Sequence variants of a minibinder against a Petrotogaceae DUF2225 protein

The target was a DUF2225 domain-containing protein from Petrotogaceae, or possibly one domain of it. The site was a mostly helical surface of aromatic and aliphatic side chains interspersed with charged residues.

Target sequence: MDDFIKDFVQCPICGNEFTYDKVSSTSIKVSSYDLDLKPEYREINVSLYSLITCPNCLFTFQEKDKQNIVDYVNKNDNFIKITQFLEYIKTIYNSEVDNSFEKSDEFYRDQLFIATEIYSILGQTLEVIKIMIKLSWYYREKNDEEKELGILYYCEKLLEKEYQNFSKEDDFIFALFYLGYINYRFNRKKEAARYLDYLLKDYKNSSNPYLKAAKNLRGELR

Starting 66-residue minibinder: MNMYELFDKLLDKADKETEGMTKEEAIAWVDELAEELGGHNPVMLLIIKLFVSSPEFKRERRRLRQ

Predicted complex (target, then binder):
């Protein structure tokens, strides 16, 4: 009972008010991290509850953005583009929306796909890639290496295209780390080492957690 | 249909319909697909565009699906 808190939100697209379950902060228990910093939770898979979907219009967004999402959708022509996208998705998507603690893994997968499109419309390219990495984690949990590697390949191509346009140090560190990690997963040891060595040399004084992760991953290449 | 099935179906369509095309022809085909979809799926369309413009990407997807 006490692992989940019921909260509510008003959909910024259609105005529908609905409730969702979120994990209590005292129930968030990480036992370890994978090489790419995927958290391994002890009890509740907290990632499943990171996305909220409006049951009326299918608008899907990250719970962490709850306070800012109204501003995001009202910027530029985002509202119009999101509405058009959601009208299309409603014609093809026929699964039940479930924001409760009983939501299925399969619904979470679908939320991740919808969220990539939403966050692209919002102009948040790095967030799109982070959501796609979570999709690769979904397939890793399912032991579906074929689909996991497919998603990582798409992430690699997007990162290669986009990362030199990033301006923040932390965003560039993220990109270099995942370019290194993805090359490692495709057994491209020299290319993986190149990205990781650049990261470790040029950002050695950063407190960013990806620095430690990069050291760990670099050790796997020896 | 679930969202993975939609994405996978569109990639299969792209693979089949752009067979033998030049890069420029395949990109134009994706632009026509975007019009058909109303331009609504920016990430999906971007990935499809990268896919059809890269023989390596096509080979890798085929290999990964086996």
């Amino acid at each position: 009972m006490d692992d989940f808190i019921k909260d509510f939100v008003q959909c910024p697209i259609c105005g529908n008010e609905f409730t969702y379950d979120k994990v209590s902060s005292t129930s968030i228990k990480v036992s370890s991290y994978d090489l790419d910093l995927k958290p391994e939770y002890r009890e509740i898979n907290v990632s499943l509850y990171s996305l909220i979907t409006c049951p009326n219009c299918l608008f899907t967004f990250q719970e962490k953005d709850k306070q800012n999402i109204v501003d995001y959708v009202n910027k530029n022509d985002n509202f119009i583009k999101i509405t058009q996208f959601l009208e299309y998705i409603k014609t093809i998507y026929n699964s039940e929306v479930d924001n409760s603690f009983e939501k299925s893994d399969e619904f979470y997968r679908d939320q991740l796909f919808i969220a990539t499109e939403i966050y692209s419309i919002l102009g948040q390219t790095l967030e799109v890639i982070k959501i796609m990495i979570k999709l690769s984690w979904y397939y890793r949990e399912k032991n579906d290496e074929e689909k996991e590697l497919g998603i990582l390949y798409y992430c690699e191509k997007l990162l290669e295209k986009e990362y030199q346009n990033f301006s923040k140090e932390d965003d560039f560190i993220f990109a270099l780390f995942y370019l290194g990690y993805i090359n490692y997963r495709f057994n491209r040891k020299k290319e993986a080492a190149r990205y990781l060595d650049y990261l470790l040399k040029d950002y050695k004084n950063s407190s960013n957690p990806y620095l430690k992760a990069a050291k760990n991953l670099r050790g796997e290449l020896r | 249909m679930n969202m993975y099935e939609l994405f996978d179906k569109l990639l299969d369509k792209a693979d089949k319909e752009t067979e033998g095309m030049t890069k420029e022809e395949a990109i134009a085909w994706v632009d026509e697909l975007a019009e058909e979809l109303g331009g609504h799926n920016p990430v999906m369309l971007l990935i499809i565009k990268l896919f059809v413009s890269s023989p390596e990407f096509k080979r890798e997807r085929r290999r990964l699906r086996q």

All structures and all gains or losses in binding came from computation, and none was checked experimentally. Each design was made from, and compared with, the best one so far, called the parent. Mutated residues always belong to the binder.

The first design carried M3->H in helix 1. The methionine lay against target I89, Y93, D110, F113 and I114, with a backbone hydrogen bond to D110. Computed binding went down sharply, and the variant could not be placed reliably on the target. A polar imidazole was probably a poor fit for this largely hydrophobic pocket.

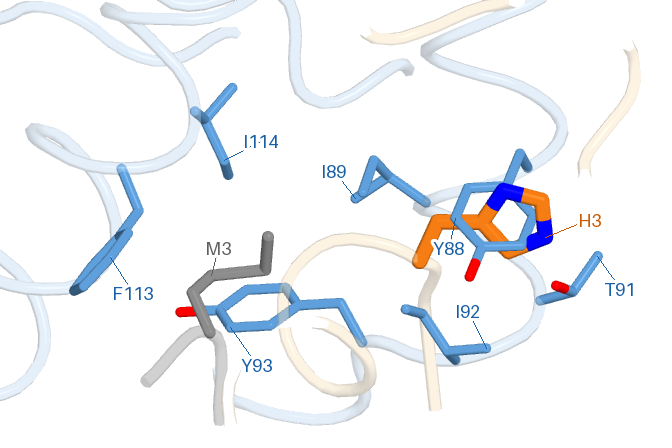
M3->H laid onto the parent's pose near target I89, Y93, F113 and I114, with the old side chain gray, the new one orange and target residues blue. Here and below, any dashes link polar atoms that lie close in one sampled model; the description keeps to bonds found in a majority of the models.

L6->Y in helix 1 was paired with L64->V in helix 4. L6 had touched target I92, and L64 target L149 and F186. This design was a far poorer predicted binder, with no dependable model of its complex. Tyrosine may have been too bulky or valine too short, but their effects could not be separated.

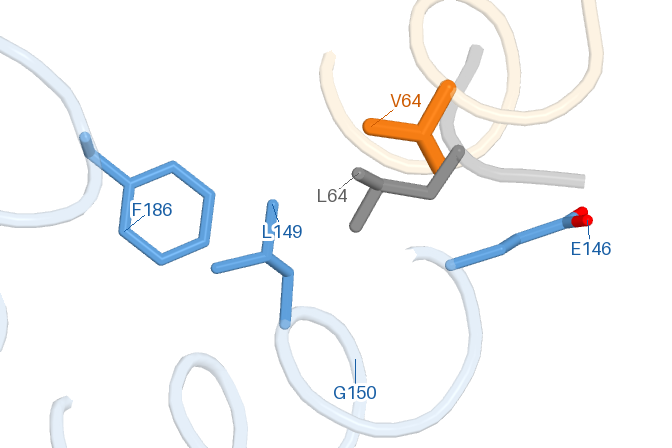
L64->V laid onto the parent's pose near target L149 and F186.

The mutations F7->V and V43->P came next. F7 contacted target F113 and Y154, while V43, in helix 3, met target T116, E117 and V128 and hydrogen-bonded to E117 through its backbone. The pair was predicted to diminish binding greatly, and its pose was uncertain. Either could have been responsible, since valine lacks the reach of an aromatic ring and proline has no backbone NH to donate.

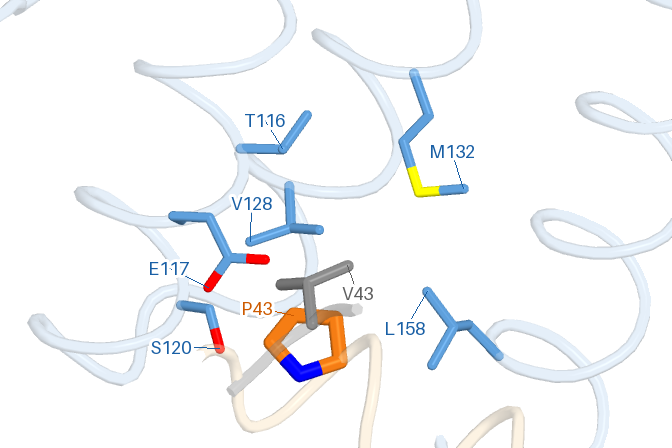
V43->P beside target T116, E117 and V128.

Y4->F removed a hydroxyl from a ring resting on target F113, Y139 and K147, and the accompanying R65->K changed a residue that grazed target E146. Computed binding went down. No reliable pose emerged, so contacts could not explain the loss, and the starting design remained the parent.

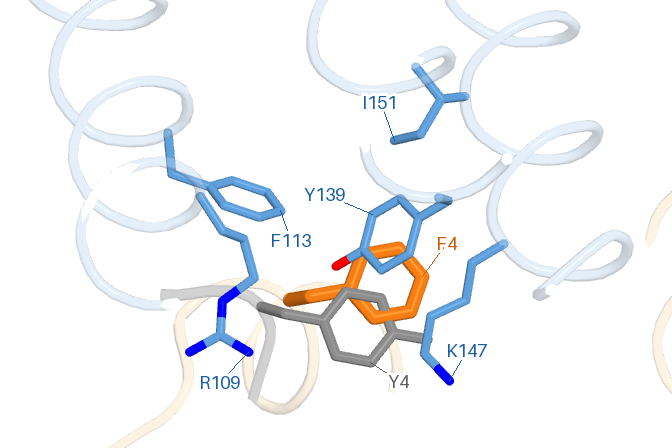
Y4->F among target F113, Y139 and K147.

The single mutation F57->M replaced a helix 4 ring that lay against target Y153, Y154 and K157. Computed binding went up markedly, and this design became the parent. The binder shifted, with M57 settling against target L149, G150, Y153 and F186. In helix 1, D8 gained a salt bridge to target K147, F7 exchanged target Y154 for Y139, and Y4 left target F113 and K147. The flexible methionine may have eased this repositioning.

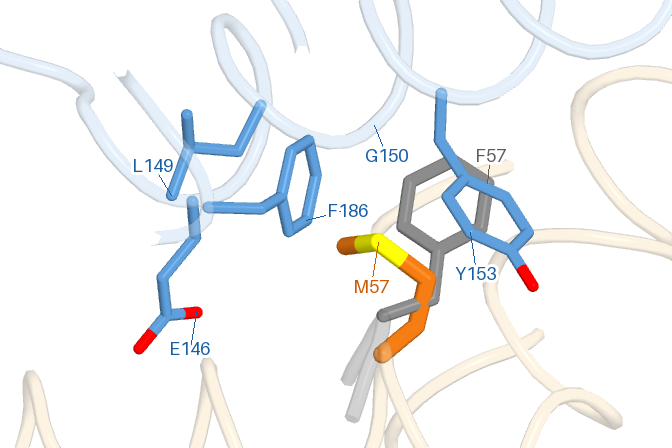
F57->M near target L149, G150, Y153 and F186, with the old binder laid onto the new pose.

A34->S, at a helix 2 position without lasting target contact, was combined with L46->N, where the leucine now touched target Y154. The result was a better predicted binder, and both mutations were carried forward. N46 still met Y154, and S34 stayed off the interface. Farther away, binder M1 gained backbone hydrogen bonds to target I92 and N94. The local contacts did not explain the gain.

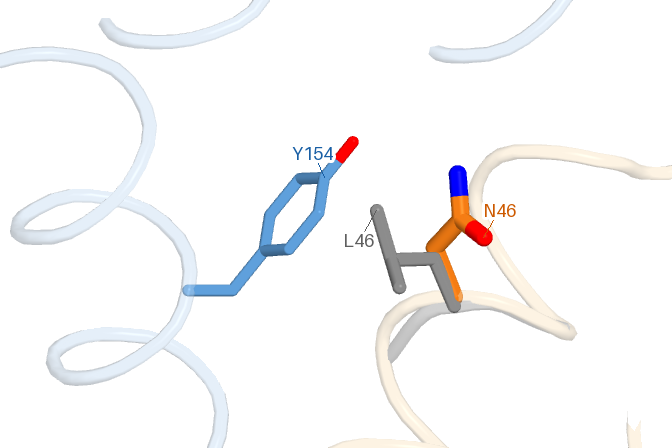
L46->N next to target Y154.

The next design joined L37->E with F51->I. L37 only brushed target Y88, whereas F51, in helix 3, covered target E146 and G150. Computed binding was essentially unchanged, and the parent was kept. E37 remained peripheral and I51 retained only G150, although a new contact between binder L50 and target K157 may have compensated.

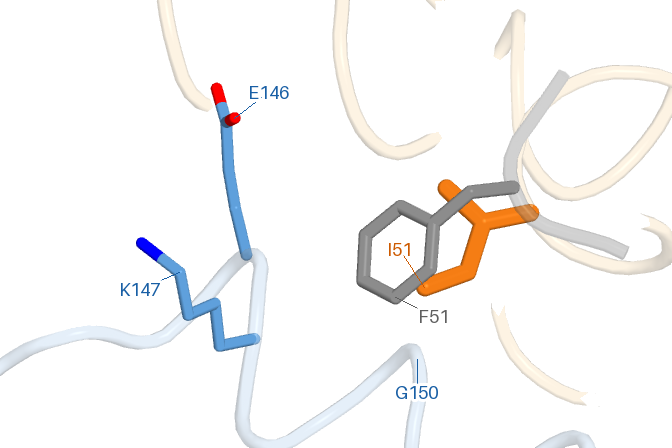
F51->I near target E146, K147 and G150.

E56->Y and M57->R altered neighbors in helix 4. E56 had contacted target Y153 and F186 and formed a salt bridge with R188, while M57 occupied the patch around target L149 and G150. Together they were predicted to diminish binding severely. Y56 kept F186 and hydrogen-bonded to R188, but R57 made no persistent contact. The vacated hydrophobic patch and the lost charge pair were both plausible causes.

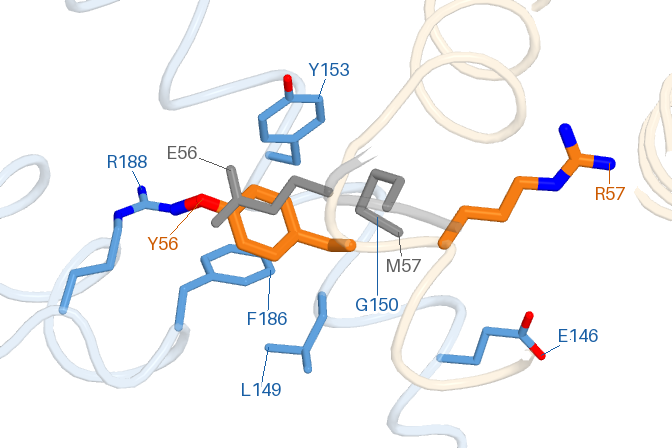
E56->Y and M57->R with target L149, Y153, F186 and R188.

M44->H was tested with E60->F. M44 had touched target F113 and made a backbone hydrogen bond to E117, and E60 had rested on target F186. Computed binding fell. Both new residues nevertheless added contacts: H44 hydrogen-bonded to target T116 and the F113 backbone, and F60 reached target L149. The cost of burying a polar histidine, or binder M3 losing its hold on target D110, may have outweighed these additions.

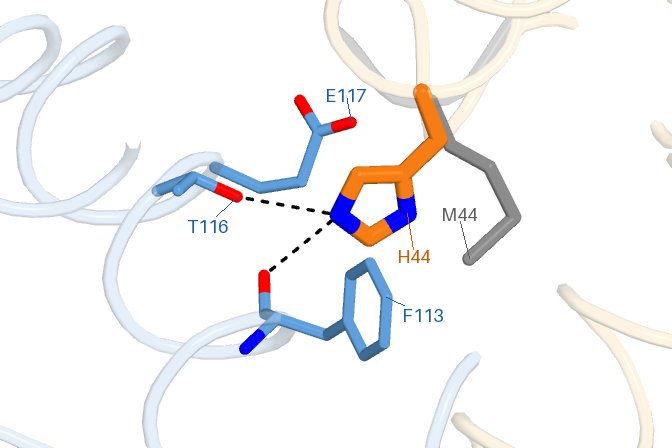
M44->H beside target F113, T116 and E117.

In helix 3, I47->T was combined with F51->W. I47 had been nestled against target M132, I151 and Y154, and F51 against target E146 and G150. This was a poorer predicted binder. W51 preserved the old ring's contacts, but T47 kept only Y154, and binder M1 lost its backbone hydrogen bonds to the target. Reduced hydrophobic packing at position 47 was a possible cause, though it was not tested alone.

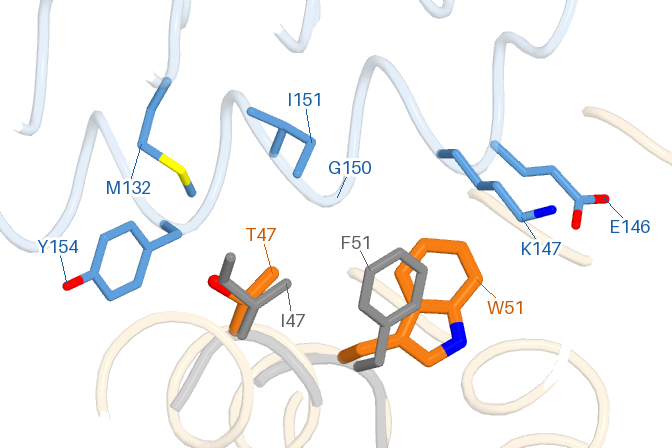
I47->T and F51->W with target M132, E146, G150, I151 and Y154.

D8->K reversed the charge paired with target K147, while F51->Y added a hydroxyl to the ring over target E146 and G150. Predicted binding stayed about level, and neither mutation was retained. K8 disengaged from the target, and Y51 hydrogen-bonded to the E146 backbone. Either the salt bridge contributed little or the two changes offset each other.

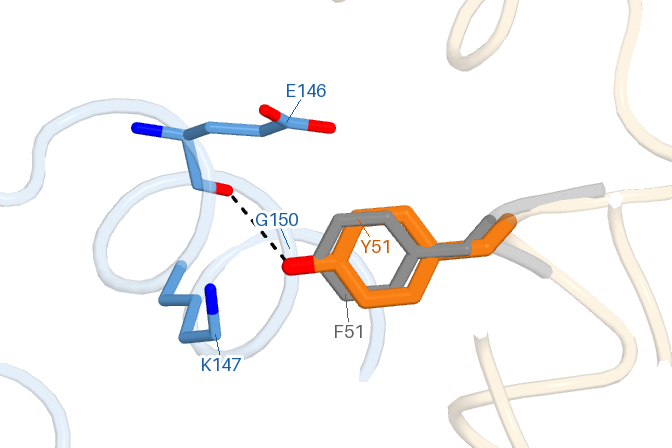
F51->Y near target E146, K147 and G150.

Y4->D was introduced with P42->K. Y4 now lay against target R109 and Y139, with a backbone hydrogen bond to D110, and P42 had only marginal contact with target E117. The pair was predicted to boost binding and became the parent. D4 hydrogen-bonded to Y139 and formed a salt bridge with target K147, while the K42 backbone bonded to E117. Aspartate probably suited its basic surroundings, and replacing proline freed an NH at the start of helix 3, but neither could be credited alone.

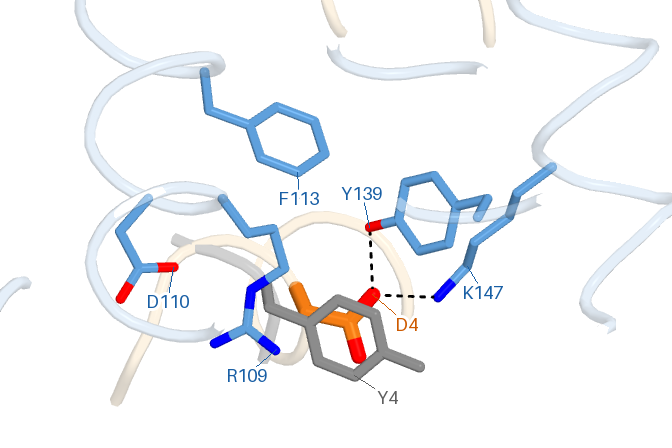
Y4->D among target R109, Y139 and K147.

V43->A trimmed a side chain that touched target T116, E117, M132 and Y154. Computed binding hardly moved, and valine was kept. A43 lost that packing but preserved the backbone hydrogen bond to E117. Binder I47 picked up target M132 and G150, perhaps making up the difference.

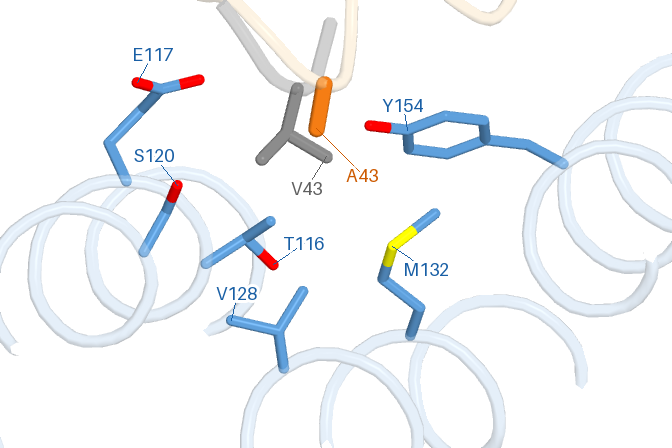
V43->A with target T116, E117, M132 and Y154.

L50->D put a charge where leucine had leaned on target Y153 and Y154. The design was a comparable predicted binder and did not replace the parent. D50 kept Y153 and formed a salt bridge with target K157, apparently an even trade for the packing on Y154.

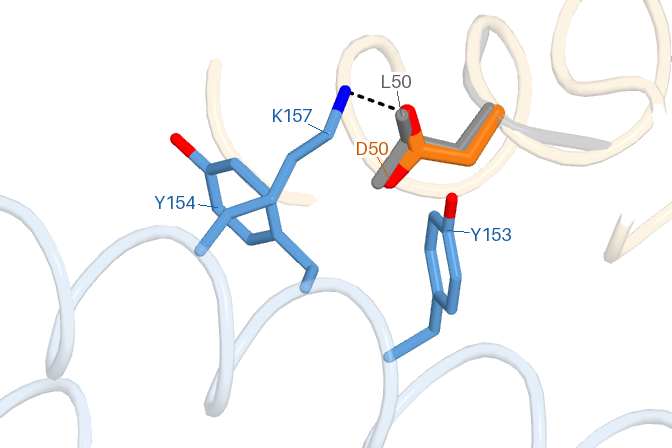
L50->D beside target Y153, Y154 and K157.

D31->E, off the interface in helix 2, accompanied M57->F, which restored the original ring at a position now facing target L149, G150, Y153 and F186. No appreciable change in binding was predicted, and the parent stood. F57 reached the same residues as methionine, suggesting that methionine's earlier advantage depended on the surrounding sequence or pose.

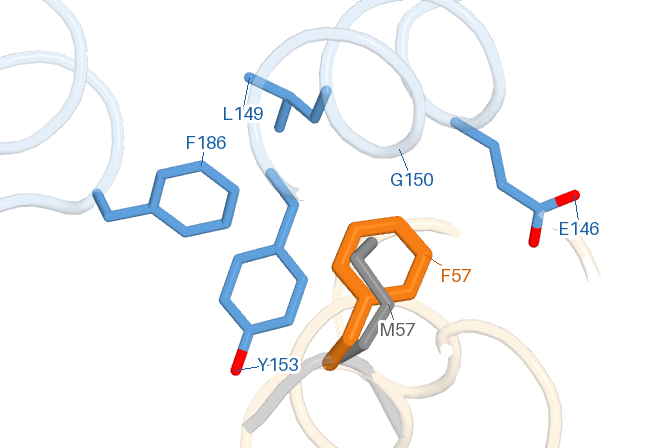
M57->F against target L149, G150, Y153 and F186.

F51->L replaced the ring on target E146 and G150, and R63->L changed a residue that skimmed target E145 and L149. Computed binding held steady, and neither was adopted. L51 kept G150, while L63 had no stable contact. Position 51 did not appear to need an aromatic ring.

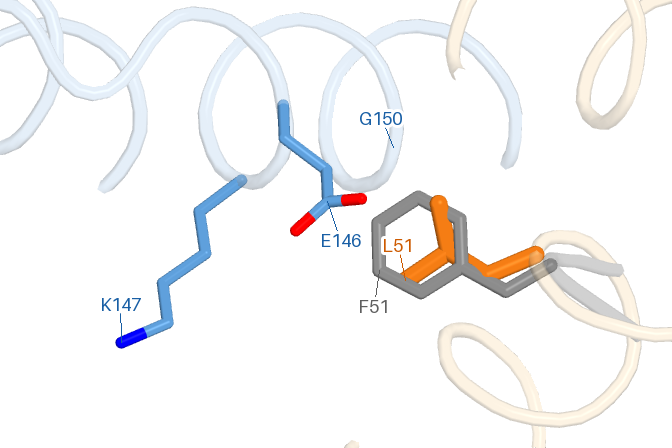
F51->L near target E146, K147 and G150.

D8->N neutralized the salt-bridge partner of target K147, alongside R59->E at a position with no sustained contact. Predicted binding was similar to that of the parent, which was retained. N8 hydrogen-bonded to K147 and E59 stayed clear of the target, so a neutral polar contact seemed sufficient at position 8.

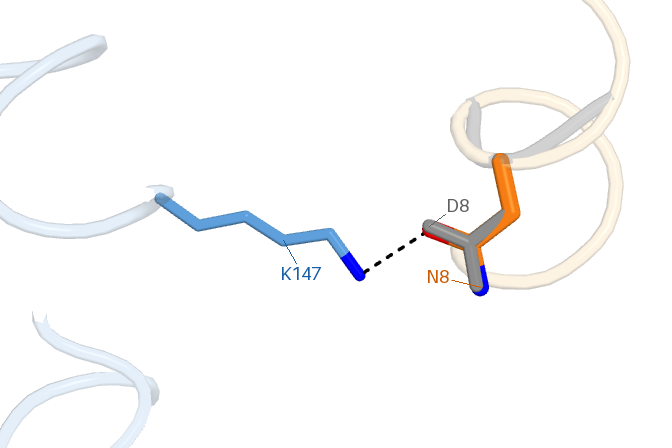
D8->N next to target K147.

R65->K was tested alone, with the arginine now forming a salt bridge to target E146. Computed binding was about the same, and arginine was kept. Lysine scarcely reached E146, suggesting that the bridge was dispensable. This pointed to Y4->F as the cause of the earlier paired loss, although the parent had changed since then.

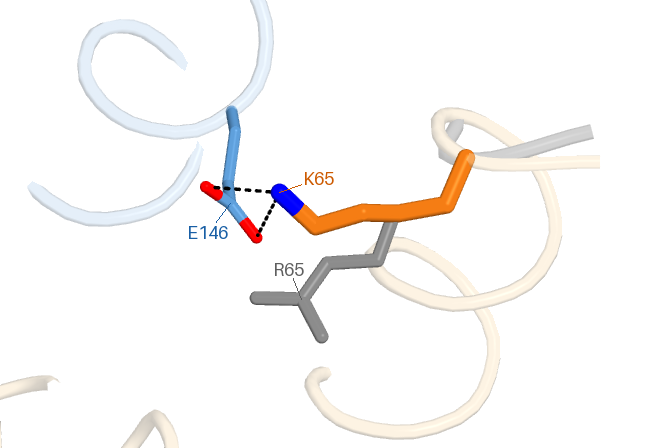
R65->K next to target E146.

The best design overall carried Y4->D, A34->S, P42->K, L46->N and F57->M. It was a far better predicted binder than the start, and its interface was modelled with confidence.

Final sequence: MNMDELFDKLLDKADKETEGMTKEEAIAWVDELSEELGGHNKVMLNIIKLFVSSPEMKRERRRLRQ

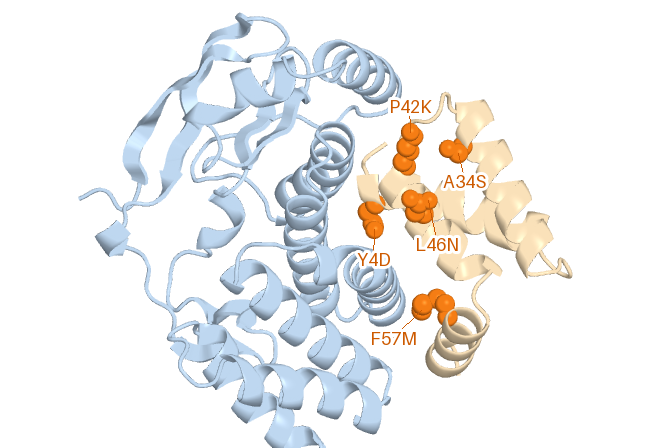
The final complex, with the target pale blue, the binder pale orange and side chains that differ from the start as orange spheres.

Taken together, the predictions favored hydrophobic anchors on binder helices 1, 3 and 4. These were methionine at position 3 in the pocket of target I89, Y93, F113 and I114, probably F7 on target F113 and I47 on target Y154, and a large nonpolar residue at 57 against target L149, G150, Y153 and F186. Methionine there gave the largest gain, although phenylalanine served about as well in a later background.

Around these anchors, the favored designs placed acidic residues at positions 4 and 56, opposite target K147 and R188, and offered backbone NH groups from positions 42 to 44 to target E117. They also carried asparagine at 46, against target Y154. Positions 8, 50, 51 and 65 tolerated the substitutions made in the level-ranking designs, and position 43 accepted alanine. The predictions argued most directly against histidine at 3. Paired mutations also cautioned against proline at 43, arginine at 57, smaller side chains at 7 and 47, phenylalanine at 4, and the combinations L6->Y with L64->V and M44->H with E60->F.